# Engineering a nanobody against a PadR transcription regulator

The target was an alphaproteobacterial protein containing a PadR N-terminal domain.

Target sequence: MKRNRPLSSQAQDLLAILASAPNDWCYGYELMKATGIKSGTLYPVLMRLDERGLLESKWTPPDVEGKPPRHAYRLTDAGLKAAREVKASSPTLTSFKEQTA

Starting nanobody sequence: QVQLVESVGGLVQPGDSLRLSCAASGPNVLIILMAWFRQVPGKEREFVSHINAVGKTKYADSVEGRFTISRDSAKRTVYLQMNTLAPEDTAAYYCAAGALGSGGDPDGDDFDSWGQGTLVTVSS

Predicted structure:
Amino acid sequence: MKRNRPLSSQAQDLLAILASAPNDWCYGYELMKATGIKSGTLYPVLMRLDERGLLESKWTPPDVEGKPPRHAYRLTDAGLKAAREVKASSPTLTSFKEQTA
Amino acid sequence: QVQLVESVGGLVQPGDSLRLSCAASGPNVLIILMAWFRQVPGKEREFVSHINAVGKTKYADSVEGRFTISRDSAKRTVYLQMNTLAPEDTAAYYCAAGALGSGGDPDGDDFDSWGQGTLVTVSS
């Protein structure tokens, strides 16, 4: 379908990371560490994934008193499907090298 | 919590190269960040390099261009290729890892697991 734009490489990275722990709620700071995406880019990308129905978010209370609450993120069922499609089509160069060894 | 085991370091001459490895074992959690730090006795531990889950790297200014960090995604192993070694690179080198879902403090340390360290000595 031509109106379904391909996901950016940053969005694909986030889907792959979240799919690696699909039952866990992941914080934005963990996603920044995992991907190197800065907060000014990370949260807009997460919002676009949420708008596409690929993830859900919730507020969690802080572990340390006096700190602000944190958003945590998890893939929806649609997000998991999208992540599997990205994995199946994506990192062939590194995987191809390993297969020839 | 994952366990980190560094390779044996060594004694080398100035200008030599040495490759360190660090293998992670333990529970099946995603390691989202792996790093090398080093410490000279009597000084604070300093950052050397890190690599994240998607392969992006960062280096301390003192090693950039000489050291290369890499990751074997299949083996949960990180490597540090150290070229053009100099006496000031003599230190204990530590591997560190941060896992997804630790639930830690956002203002806390990026790393929740540390190796025991391995000594690299560059003679003068």

All structures and binding outcomes here were computed, not measured. Residues are numbered sequentially along each chain, not by an antibody scheme.

The site centered on a target helix bearing Y29, E30, K33, A34 and T35. The nanobody's CDR1 loop packed there through I32, while A53 and V54 in CDR2 made backbone-to-backbone hydrogen bonds with target A34. In CDR3, L100 lay against target C26 and E30. Each mutant was built on and compared with the best sequence so far, called the working design.

## 1. I32L/L100I

Per the model, I32L/L100I probably enhanced recognition of the target. L32 kept the packing against target E30 and A34, while I100 retained target C26 but lost E30. Binder V54 gained target I17, and L30 lost target S20. Altered branching may have improved the fit, though neither substitution could be credited alone. Both entered the working design.

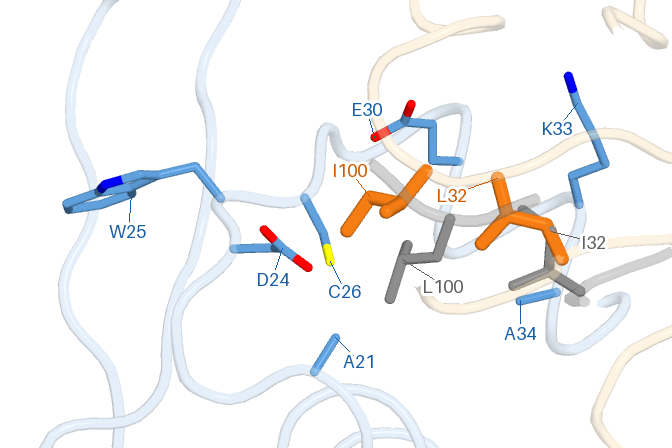
I32L and L100I near target C26, E30 and A34, with old side chains gray, new ones orange and target residues blue. Throughout, dashed lines are the polar contacts of just the one model drawn; the text counts only contacts that most of the models share.

## 2. I31M/N52A

The predicted verdict on I31M/N52A was much worse binding, and the mutant was discarded. It could not be placed reliably on the target. I31 had made no steady contact, whereas N52 had rested against target A34 and T35. Alanine may have removed that support, or methionine may have disturbed CDR1.

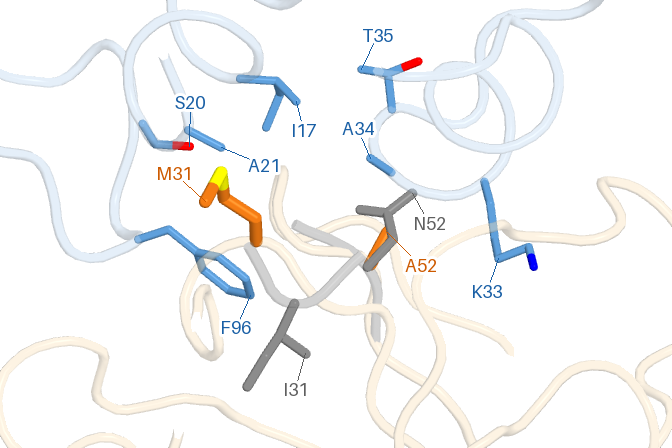
I31M and N52A, overlaid on the earlier pose, with target I17, A34 and T35.

## 3. I100L/G101I

Introducing I100L/G101I brought a steep decline in predicted binding, with no dependable pose, and neither substitution was kept. Leucine had occupied position 100 at the start, so suspicion fell on G101I. The glycine backbone had hydrogen-bonded to target E30, an approach that a branched side chain could obstruct.

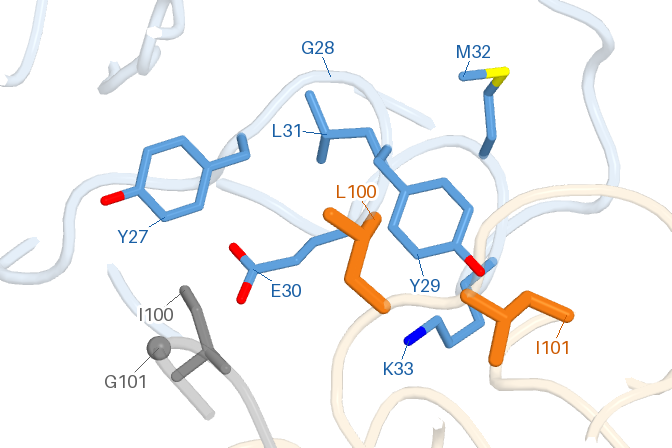
I100L and G101I, overlaid on the earlier pose, near target Y29, E30 and K33.

## 4. G101T/P106V

The G101T/P106V mutant was expected to bind far more weakly than the working design and was dropped. Its placement was uncertain. Threonine, also branched, may have hindered the backbone bond to target E30, while valine replaced a rigid proline that had leaned on target Y29.

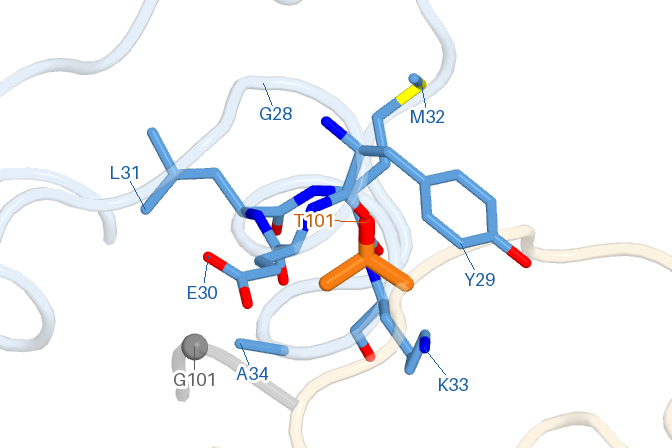
G101T, overlaid on the earlier pose, beside target Y29, E30 and K33.

## 5. A53W/G104Y

Following A53W/G104Y, the nanobody was predicted to bind much less tightly, so the working design stood. No convincing complex emerged. The backbones of A53 and G104 had bonded to target A34 and R70, respectively, and such close approaches may leave little room for aromatic rings.

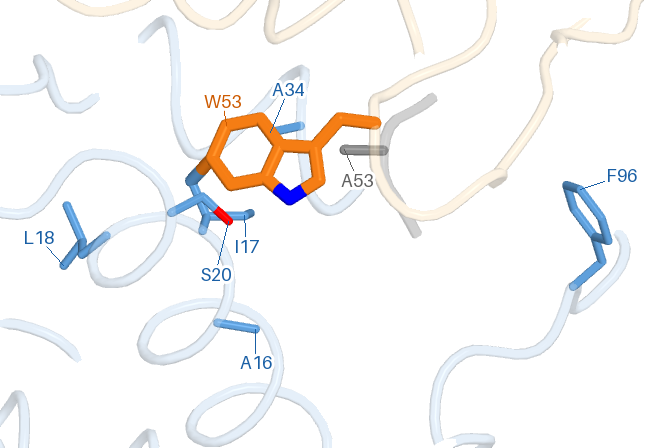
A53W among target I17, S20, A34 and F96.

## 6. L33I/I100R

According to the model, L33I/I100R probably left recognition about the same. Binder residue 33 still only grazed target K33. R100 kept the target C26 contact, adding a salt bridge to D24 and a hydrogen bond to the W25 backbone. As the pose shifted, binder N52 gained a bond to target A34, but G104 lost its bond to target R70 and D110 its salt bridge to target K33. Gains and losses apparently canceled, and the mutant was not adopted.

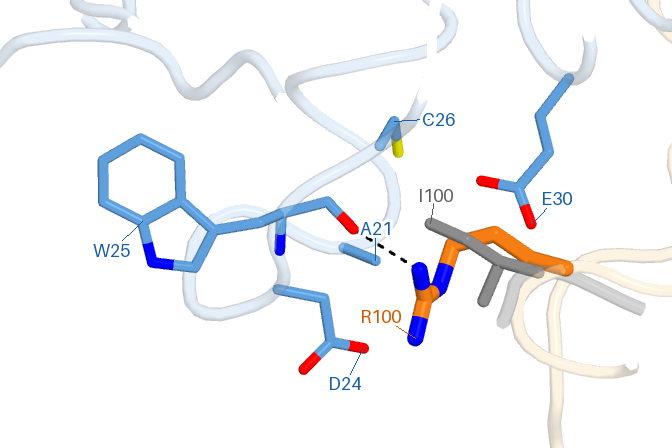
I100R beside target D24, W25 and C26.

## 7. I100L/D105G

The computed verdict on I100L/D105G was improved binding, and both were carried forward. Where isoleucine had reached only target C26, leucine also reached D24 and E30. Position 105 remained marginal, near target Y29 and R70, so glycine may have acted through loop flexibility. In the shifted pose, binder L32 gained target K33 and S73 gained target T94, although G104 lost its bond to target R70.

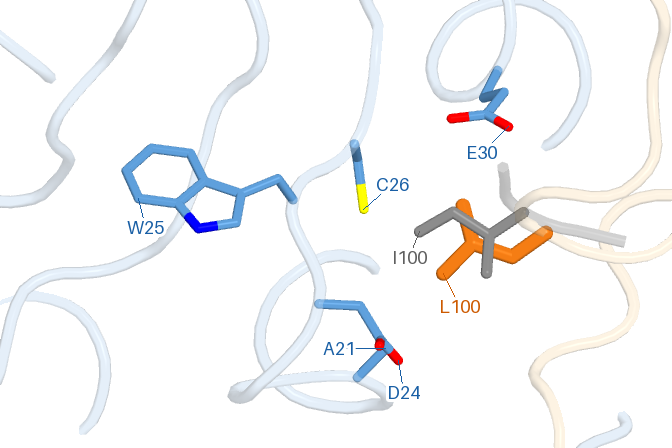
I100L beside target D24, C26 and E30.

## 8. N52Y/G98A

The N52Y/G98A mutant was expected to bind more tightly and became the working design. Tyrosine extended asparagine's contacts with target A34 and T35 to include K33 and G36, its broad ring plausibly covering the helix end better. A98 brushed target K33, where glycine had made no steady contact. The pose moved, giving binder D109 a backbone hydrogen bond to target K33 while binder L33, S73 and D110 lost packing. Either substitution could have contributed.

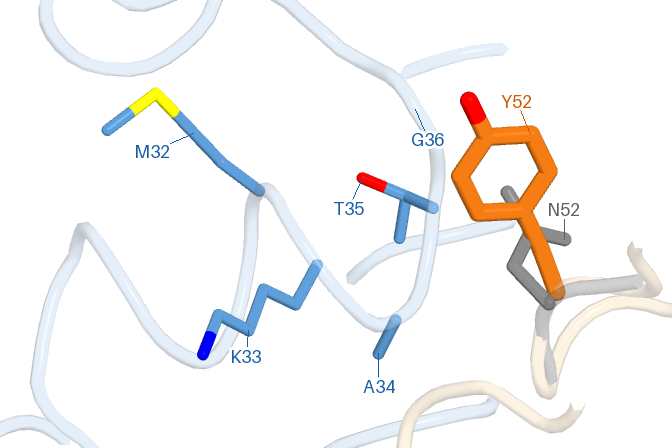
N52Y against target K33, A34, T35 and G36.

## 9. L32R/L100V

After L32R/L100V, modelled binding was far weaker, and the mutant was set aside without a reliable pose. Together, the two leucines had covered target D24, C26, E30, K33 and A34. Arginine might pair with E30 but would also bring positive charge near K33, and valine may have been too short.

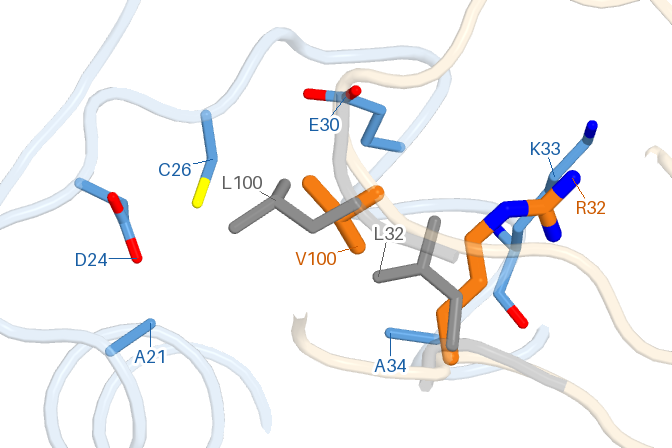
L32R and L100V, overlaid on the earlier pose, near target C26, E30 and K33.

## 10. L32R/G105Q

Per the model, L32R/G105Q probably impaired recognition severely, and it was rejected. Again the nanobody's position was unresolved. The shared substitution suggested that arginine fitted poorly against the target helix, although glutamine at 105 could also have restricted CDR3.

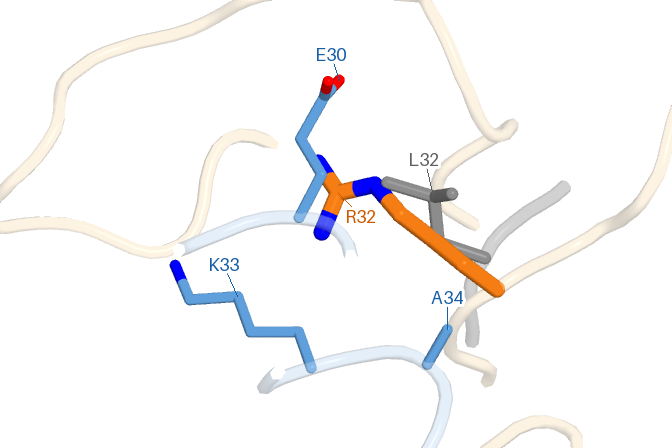
L32R facing target E30, K33 and A34.

## 11. V54Q/G105D

For V54Q/G105D, the predicted verdict was much poorer binding, and neither was retained. Q54 kept the backbone bond to target A34 and added a hydrogen bond to D13, but lost valine's packing on I17. The pose shifted, D105 made no steady contact, and binder D109 lost its bond to target K33. The new polar contact apparently could not repay these losses.

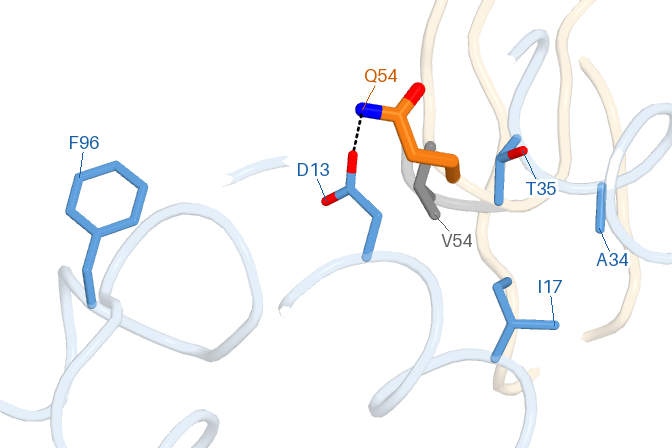
V54Q among target D13, I17, A34 and T35.

## 12. L32I/A98L

Introducing L32I/A98L produced a large drop in computed binding, leaving the working design unchanged. L98 now packed against target K33, but I32 no longer did, and binder D109 and D110 lost their backbone bonds to that lysine as the pose moved. The larger residue at 98 may have displaced it from those partners.

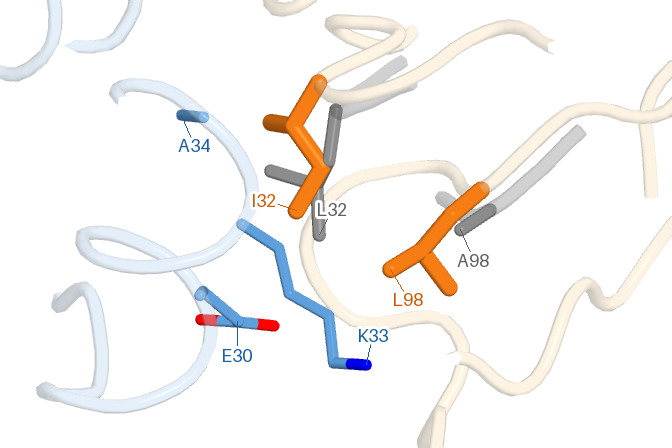
L32I and A98L beside target E30, K33 and A34.

## 13. Y52S/V54D

The Y52S/V54D mutant was expected to bind far more weakly and was discarded. No trustworthy pose was found. Serine probably could not replace tyrosine's broad contact, and aspartate would put negative charge near the target's acidic D13 and hydrophobic I17.

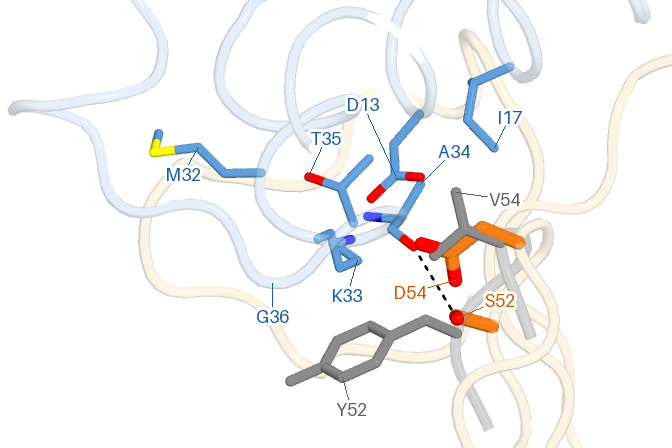
Y52S and V54D near target D13, I17, A34 and T35.

## 14. L32Y/G105L

Following L32Y/G105L, predicted binding was much weaker, and neither was kept. With the complex poorly defined, the cause remained uncertain. Tyrosine may have crowded target E30, K33 and A34, or leucine may have strained the loop at 105.

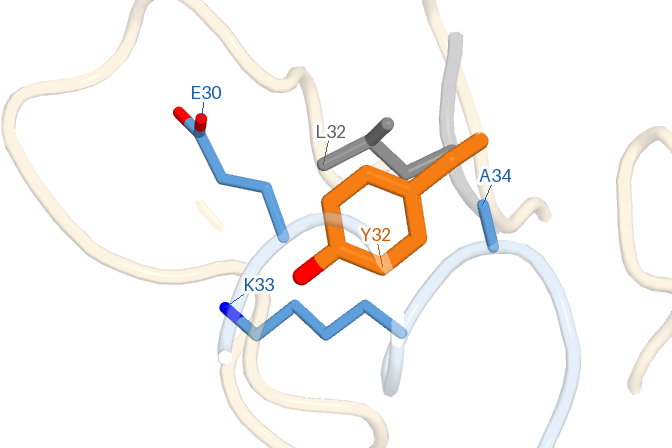
L32Y, overlaid on the earlier pose, facing target E30, K33 and A34.

## 15. A98G/P106F

The model indicated that A98G/P106F probably damaged recognition greatly, so it was dropped. G98 lost alanine's light touch on target K33, and F106, despite its size, lost proline's packing on target Y29. The shifted pose also lacked the bond from binder D110 to target K33. Proline may have mattered for loop shape as well as contact.

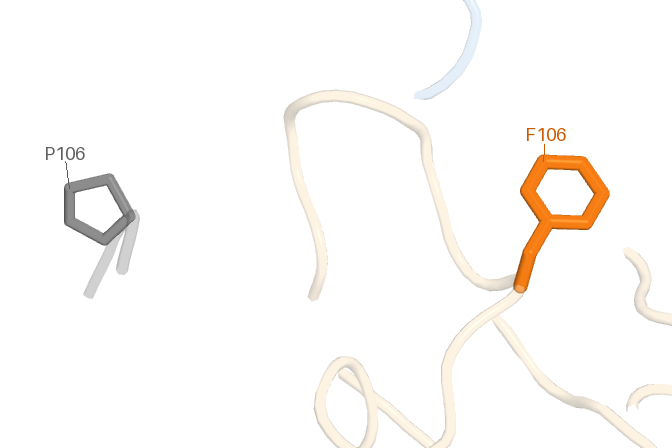
P106F, with the old binder overlaid on the new pose and no target residue near enough to draw.

## 16. L32W/G55N

The modelled verdict on L32W/G55N was sharply worsened binding, and the mutant was rejected. It had no well-defined placement. Tryptophan may have overfilled leucine's space against the target helix. G55 had only skimmed target S95, but its replacement could have altered the CDR2 turn.

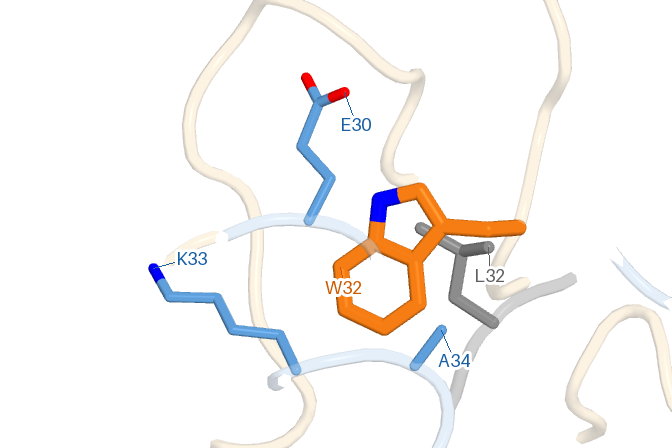
L32W facing target E30, K33 and A34.

## 17. V54L/L100Q

Introducing V54L/L100Q greatly reduced predicted binding, and neither was adopted. L54 kept target D13 and I17 and reached A16, but lost T35 and the backbone bond to A34. Q100 bonded to the target W25 backbone and kept C26, but gave up D24 and E30. The longer side chain at 54 may have held CDR2 away from the helix.

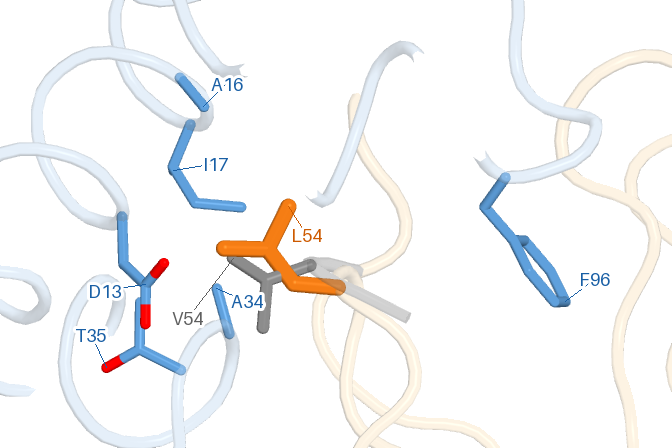
V54L among target D13, A16, I17 and A34.

## What the target wants from a binder

The best design was mutant 8, which carried I32L/N52Y/G98A/D105G relative to the start. It was predicted to bind far better than the starting nanobody, with a confidently modelled interface.

Final sequence: QVQLVESVGGLVQPGDSLRLSCAASGPNVLILLMAWFRQVPGKEREFVSHIYAVGKTKYADSVEGRFTISRDSAKRTVYLQMNTLAPEDTAAYYCAAAALGSGGGPDGDDFDSWGQGTLVTVSS

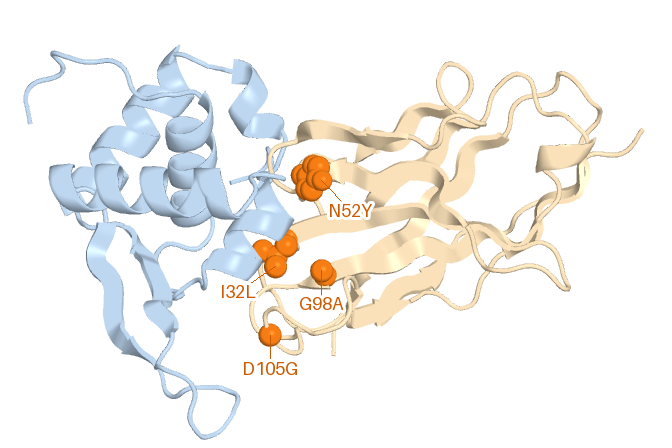
The final complex, with the target pale blue, the binder pale orange and side chains that differ from the start as orange spheres.

The predictions favored close packing around target residues 30–36: leucine at binder position 32, tyrosine at 52, and compact A53 and V54 with their backbones bonded to target A34. In CDR3, they favored L100 across target D24, C26 and E30, G101 bonded to target E30, P106 against target Y29, and small residues at 98, 104 and 105. The backbones of binder D109 and D110 held target K33, while framework R71 and K75 packed against target F96.

The predictions disfavored mutants with charged or aromatic residues at 32, polar or longer ones at 54, or added bulk at 53, 98 or 101. Because substitutions came in pairs, these preferences remain inferences. New side-chain hydrogen bonds brought no predicted gain when existing packing or backbone bonds were lost alongside them.